Side-chain replacements in a minibinder directed at a Gcp-like domain-containing protein

The target, a Gcp-like domain-containing protein from Pelagibacter, was represented by the sequence: MTNLVIDAASDKIFFSIIKDSKSYTTEHSNSRENFDKLVKLLNKFLSEKDTNINQIKKIYINRGPGKFSSLRTSISIAKALSLANRIELVGFTSMDIKNINDYKKLIELDNEDKLTKDLINPVYSS

The starting design, a minibinder of 66 residues, had the sequence: SEEEEALEAELDEKDGLTAEQLKIMEEYDTRKLREQVDALFSPEQAEEIVAAFKATNKEALELALQ

Modelled complex:
């Protein structure tokens, strides 16, 4: 059972795979170039971890707080992948985790029904 | 692009973008996504991904204009 995390709310773009109590996280700079190729970067990460998008059970997407452009792009891509590949989409915010390497906690929060599964809207920073 | 950097700064103020500027950003985002998915997915999956992305951006654009 494999879950994917997409987190572009901060100064870096993070992808994480959570698999059998282990997590594998990669980072990319928060730049226009990387947002223009976000899906390519994600597919490369999945391939490097011997994972196909069809194996993903859930996508956890960070709703913010963060910059509008970063959140709009990452959330829209997560929604598109969820719809096209029939993957459940679950939202979280940076307040749900204490630091960027604590993504395994999302599984616990999800099982406790503490995460947003309804309309996923960004939380913009002001 | 540098044009998008200027628009990004204005988005944080909520009153800085026109409908035309928001449309330009949507069209740019859609074109960049299409380039990526056409290279990585089957034509059927690529169409589904792009259609879902456009629907999401259209909803966001309509909310920003109302």
């Amino acid at each position: 059972m494999t879950n994917l995390v997409i987190d572009a709310a901060s100064d870096k773009i993070f992808f994480s795979i959570i698999k059998d109590s282990k997590s594998y996280t990669t980072e990319h700079s928060n730049s226009r170039e990387n947002f223009d190729k976000l899906v390519k970067l994600l597919n490369k990460f999945l391939s490097e971890k011997d994972t196909n998008i069809n194996q993903i059970k859930k996508i956890y997407i960070n709703r913010g707080p963060g910059k509008f452009s970063s959140l709009r792009t990452s959330i829209s891509i997560a929604k598109a992948l969820s719809l096209a590949n029939r993957i459940e989409l679950v939202g979280f915010t940076s307040m749900d985790i204490k630091n960027i390497n604590d993504y395994k906690k999302l599984i616990e929060l999800d099982n406790e029904d503490k995460l947003t599964k309804d309309l996923i809207n960004p939380v913009y920073s002001s | 692009s540098e044009e998008e950097e200027a628009l990004e700064a204005e988005l944080d103020e909520k009153d800085g973008l026109t409908a035309e500027q928001l449309k330009i950003m949507e069209e740019y985002d859609t074109r960049k996504l299409r380039e990526q998915v056409d290279a990585l997915f089957s034509p059927e999956q690529a169409e589904e991904i792009v259609a879902a992305f456009k629907a999401t951006n259209k909803e966001a654009l309509e909310l920003a204009l109302q």

The site was largely helical. The binder's first helix lay against target Phe68 and Ser69, its second ran along the target from Asp36 to Asn43 and also reached Arg72, and its third followed the target helix from Ser76 to Asn85. All structures and binding effects described here were computed, and none was measured. Each step made a replacement in the template, meaning the best design up to that point, and was judged against it.

The first step, N57Q, improved predicted binding relative to the starting design. Asn57, in the binder's third helix, had formed a hydrogen bond to target Ser76, whereas the longer glutamine rested against target Arg72. The extra reach may have helped, but the contacts did not clearly explain the gain, since some packing on target Val39 and Lys40 was lost and binder Asp29 approached the like charge of target Asp36. This variant became the template.

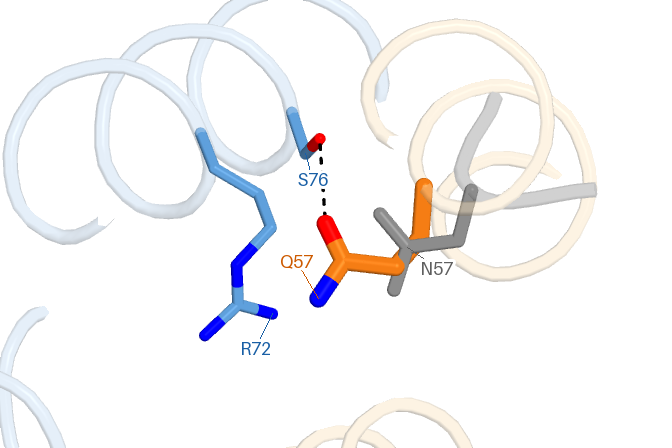
N57Q beside target Arg72 and Ser76, with the old side chain in gray, the new one in orange and target residues in blue. Dashes in these pictures mark polar contacts in a single prediction; the discussion ignores those that don't recur across predictions.

With Q36Y, the binder was predicted to grip the target far less well. Gln36, in its second helix, had hydrogen-bonded to the target backbone at Asp36, Leu38, Val39 and Lys40. The tyrosine variant could not be placed reliably, plausibly because a bulky ring cannot reproduce the donor and acceptor geometry of an amide.

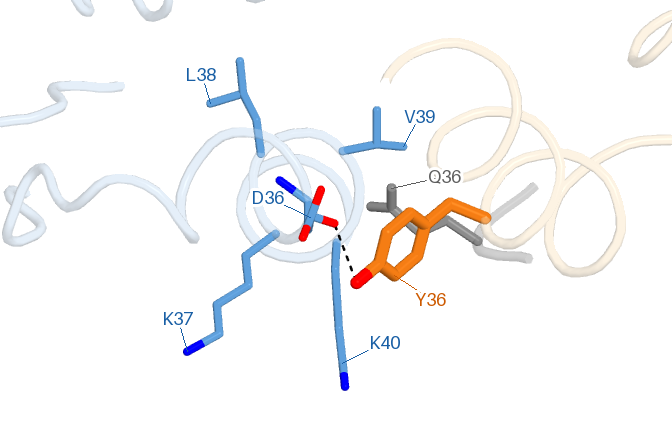
Q36Y and the target stretch from Asp36 to Lys40.

When F53L was made, binding was expected to be much poorer. Phe53, in the binder's third helix, had covered target Ser76, Ile77 and Ala80, and with leucine no dependable binding arrangement emerged. Leucine is also hydrophobic, which suggested that this surface needed the size or flat shape of the ring.

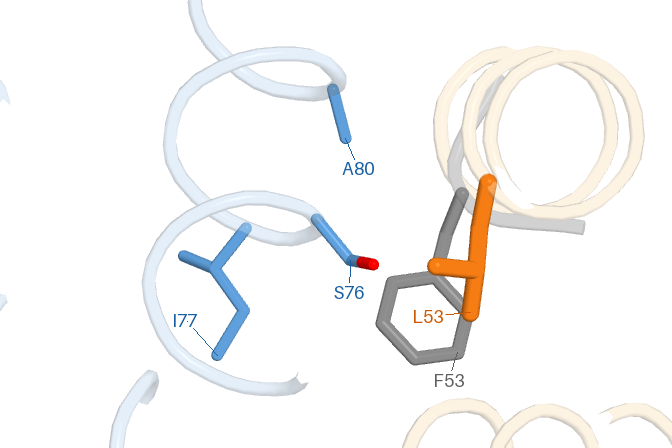
F53L with target Ser76, Ile77 and Ala80.

According to the model, K32L likely diminished binding. Lys32, in the binder's second helix, had lain against target Asp36, while the leucine variant's position on the target was uncertain. Removing a positive charge near an acidic residue was a possible cause, although the template showed no salt bridge between them.

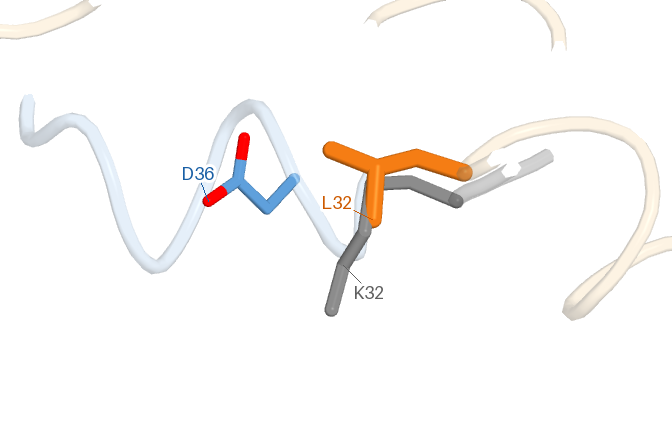
K32L next to target Asp36.

Predicted affinity after L40W stood below that of the template. Leu40, also in the binder's second helix, had been in contact with target Val39 and Asn43. The tryptophan variant gave no trustworthy complex, perhaps because the indole was too large for the space that leucine occupied.

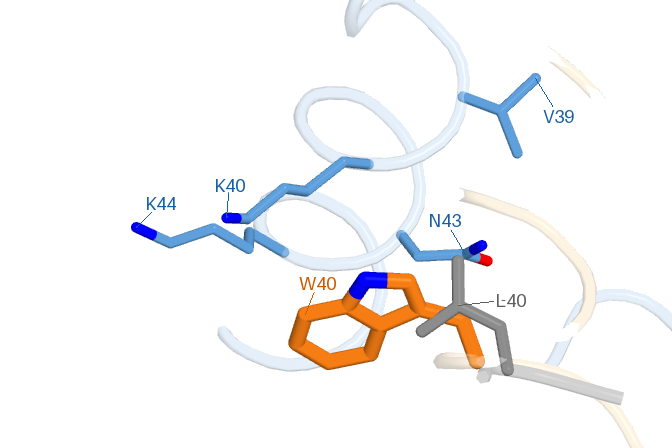
L40W among target Val39, Lys40, Asn43 and Lys44.

For F53S, modelled binding deteriorated sharply relative to the template. The small, polar serine removed the binder's ring from target Ser76, Ile77 and Ala80, and the binding mode was left unresolved. Together with the leucine result, this pointed to a need for broad nonpolar coverage.

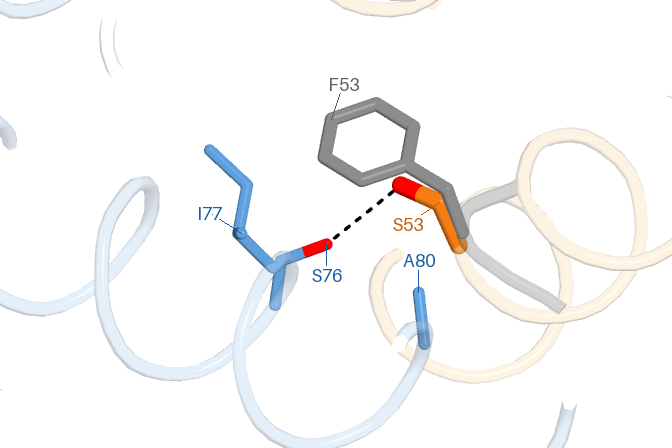
F53S facing target Ser76, Ile77 and Ala80.

With Q36I, the binder's computed hold on the target was far weaker, and no convincing placement was found. Isoleucine is much smaller than tyrosine, so bulk alone seemed an unlikely explanation for both results. Each lacked the amide through which binder Gln36 had engaged the target backbone.

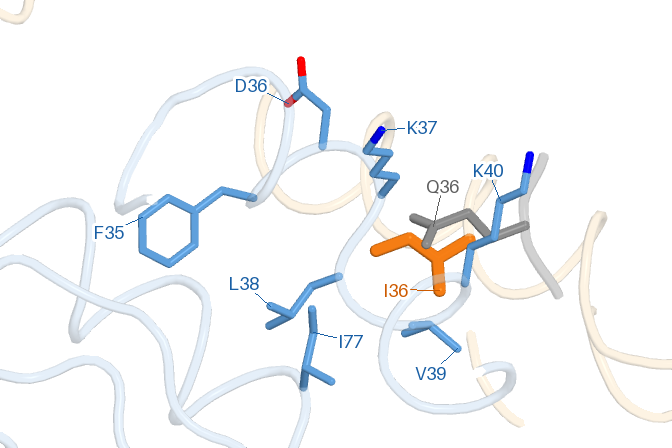
Q36I laid onto the earlier design's pose, with target Phe35 to Lys40 and Ile77.

Once E8I was made, binding was expected to be better. In the template, Glu8 of the binder's first helix had leaned on target Arg32, and isoleucine did the same. Nearby, binder Asp12 gained a salt bridge to that arginine, along with packing and a backbone hydrogen bond to target Ser69. A substantial nonpolar side chain may have supported the arginine while leaving its charge free to pair with the aspartate. The template now carried N57Q+E8I.

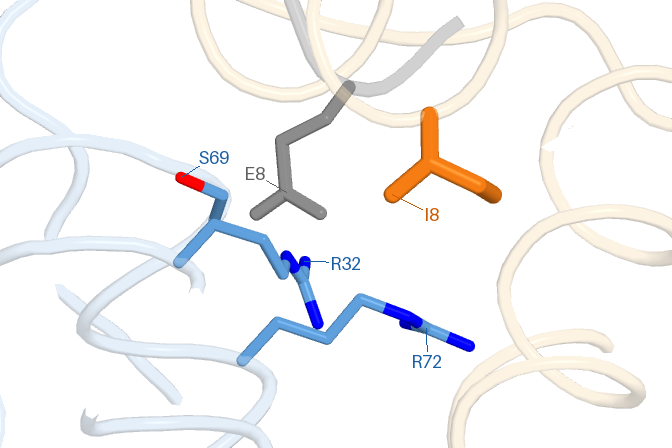
E8I with target Arg32, Ser69 and Arg72.

The model indicated that Q36W likely reduced binding greatly. Binder Gln36 had both bonded to the target backbone and fitted against target Lys37, Val39 and Lys40, whereas the tryptophan variant had no well-defined place on the target. As with tyrosine and isoleucine, loss of the amide was the simplest interpretation.

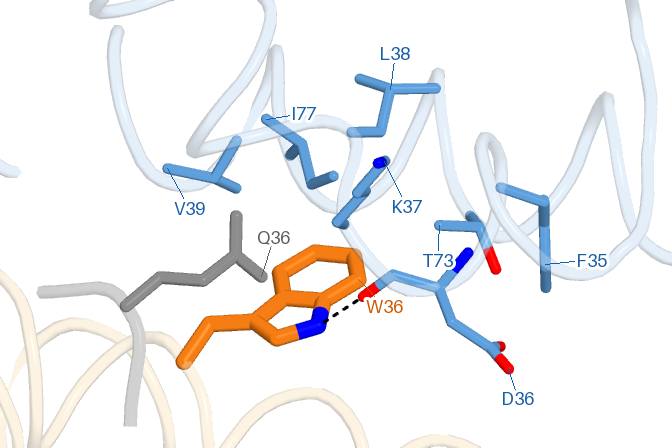
Q36W with target Phe35 to Val39, Thr73 and Ile77.

Computed affinity after Y28D fell far below that of the template. Tyr28, in the binder's second helix, had lain across target Arg32 and Asp36 and hydrogen-bonded to the latter. Aspartate kept no consistent contact, probably being too short and poorly suited to an acidic neighbor. Binder Asp12 also lost its links to target Arg32 and Ser69, and new contacts, including a salt bridge from binder Lys32 to target Asp36, did not compensate.

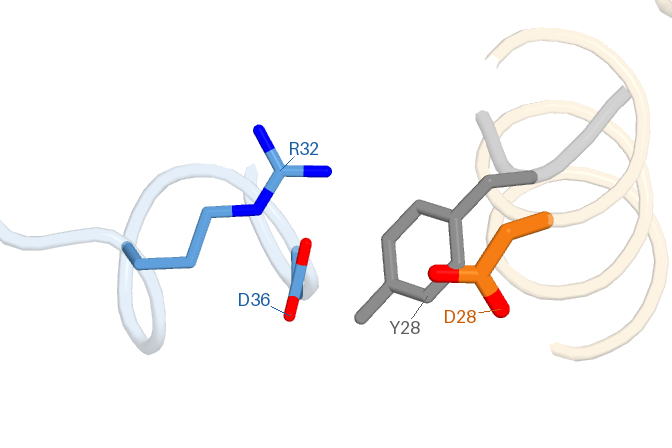
Y28D beside target Arg32 and Asp36.

In the step that introduced T56D, predicted binding worsened greatly. Thr56, in the binder's third helix, had rested on target Lys79, and aspartate formed a salt bridge with that lysine. However, the binder shifted, gaining some contacts along its second helix while its Asp12 left target Ser69 and its Leu17 left target Phe68. The new charge pair apparently came at the expense of the overall fit.

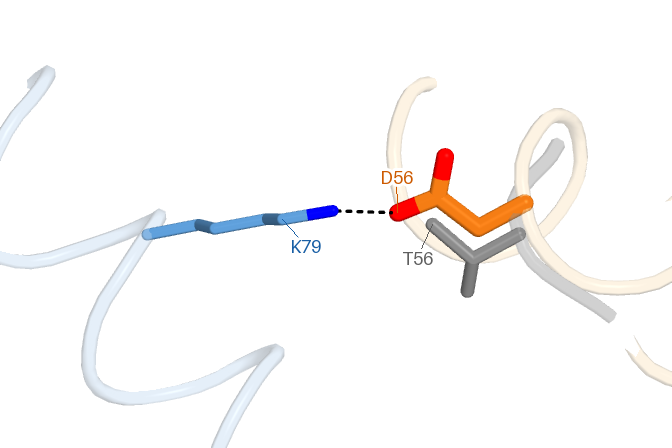
T56D and target Lys79, with the old binder laid onto the new pose.

With K32I, the binder was modelled as gripping less well. Isoleucine touched target Asp36 as lysine had, although binder Ile49 lost contact with target Leu81. Since leucine had also fared worse, the lysine's charge probably mattered more here than hydrophobic contact.

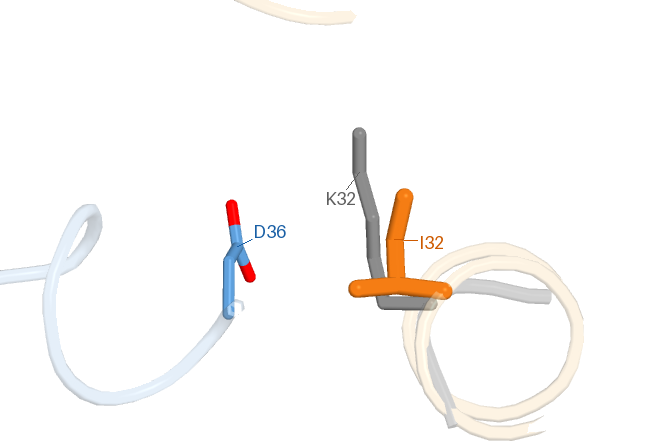
K32I next to target Asp36.

When Q45S was made, binding was expected to be comparable to that of the template. Gln45, early in the binder's third helix, had hydrogen-bonded to target Asn85, whereas the shorter serine made no lasting contact. That bond seemed to contribute little, as is common where water can take a partner's place. The template kept its glutamine.

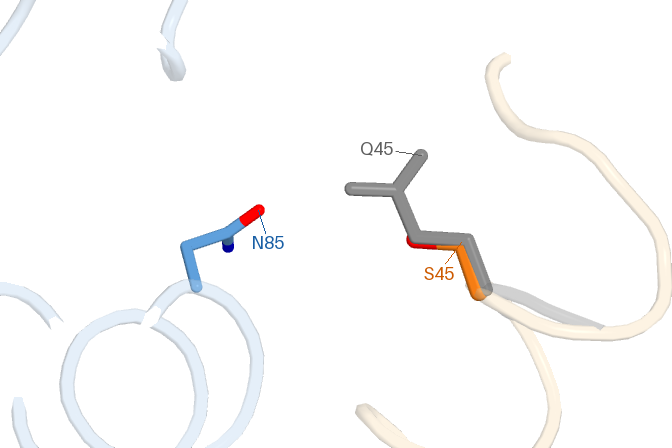
Q45S and target Asn85.

By the model's account, F41W likely weakened binding. Phe41, in a binder loop, had only grazed target Val39 and Ile53, and tryptophan settled against that valine. Elsewhere, binder Asp12 lost its backbone hydrogen bond to target Ser69 and binder Tyr28 parted from target Arg32, suggesting that accommodating the larger ring disturbed other parts of the interface.

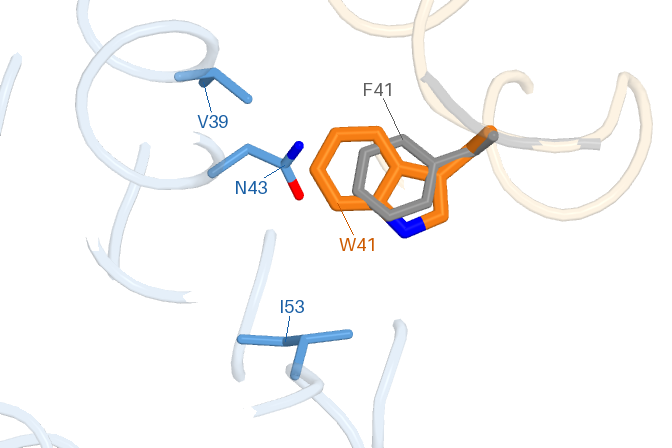
F41W with target Val39, Asn43 and Ile53.

Modelled affinity after I8G lay below the template's. Glycine scarcely reached target Arg32, on which isoleucine had rested. Binder Asp12 lost its salt bridge to that arginine, and its packing and backbone bond with target Ser69 gave way to a side-chain hydrogen bond. This fitted a supporting role for the isoleucine, though glycine may also have loosened the helix.

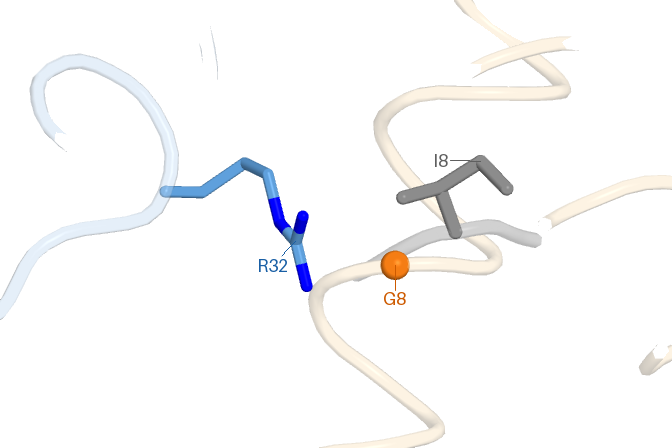
I8G beside target Arg32.

For A60L, predicted binding improved greatly relative to the template. Ala60, in the binder's third helix, had merely brushed target Arg72, whereas leucine lay against target Arg72, Ile75 and Pro122, probably filling a partly nonpolar space that alanine left open. Among several accompanying changes, binder Gln57 gained a backbone hydrogen bond to target Arg72 and binder Met25 met target Ser69, while binder Ile49 left target Leu81. The replacement was carried into the template.

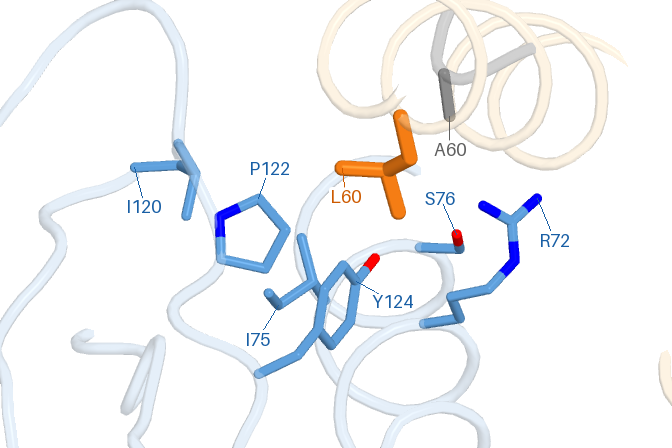
A60L among target Arg72, Ile75, Ser76, Ile120, Pro122 and Tyr124.

With D15Y, the binder's predicted grip was poorer. Asp15, in the loop after its first helix, had touched target Ser126, and tyrosine lay on target Tyr124 instead. Salt bridges from binder Asp12 to target Arg32 and from binder Glu13 to target Lys67 disappeared, as did the contact of binder Tyr28 with that arginine. These losses presumably outweighed the new aromatic contact.

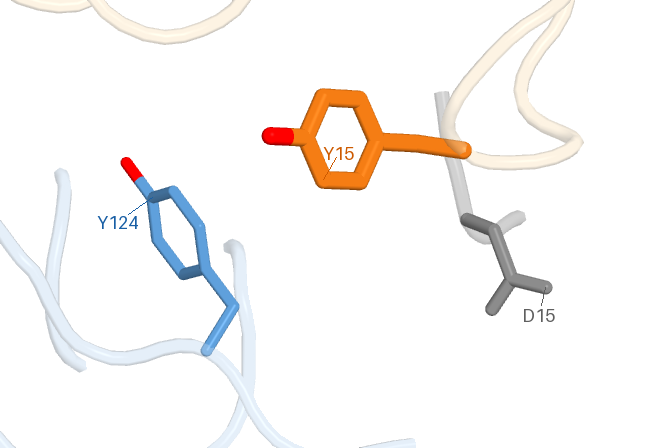
D15Y and target Tyr124, with the old binder laid onto the new pose.

The best design of the series carried E8I+N57Q+A60L. It was predicted to bind far better than the starting design, and its interface was modelled with confidence. Its sequence was: SEEEEALIAELDEKDGLTAEQLKIMEEYDTRKLREQVDALFSPEQAEEIVAAFKATQKELLELALQ

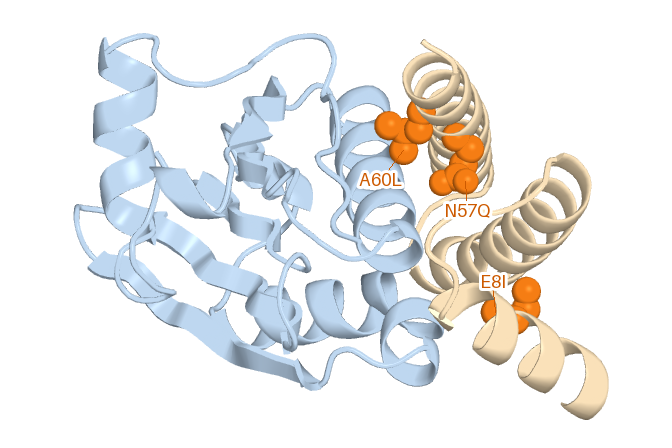
The whole final complex, with the target in pale blue, the binder in pale orange and side chains that differ from the start as orange spheres.

Taken together, the predictions favored an interface carried by binder Gln36, Phe53 and Tyr28. These supplied, respectively, an amide for the target backbone around Leu38, a broad ring over target Ser76 and Ile77, and a hydrogen-bonding aromatic group beside target Arg32 and Asp36. The largest gain came from leucine at binder position 60, reaching target Ile75 and Pro122. Also favored in the binder were isoleucine at position 8, lysine at 32, and glutamine at 57, which in the final complex hydrogen-bonded to target Arg72 and Ser76. Binder position 45 tolerated serine.

The predictions disfavored aspartate at binder positions 28 and 56, glycine at 8, aliphatic residues at 32, and larger aromatic groups at 15, 40 and 41. Added bulk was rewarded at position 60, where there appeared to be room for it, but a new contact, even a salt bridge, was not enough when the surrounding interface was disrupted.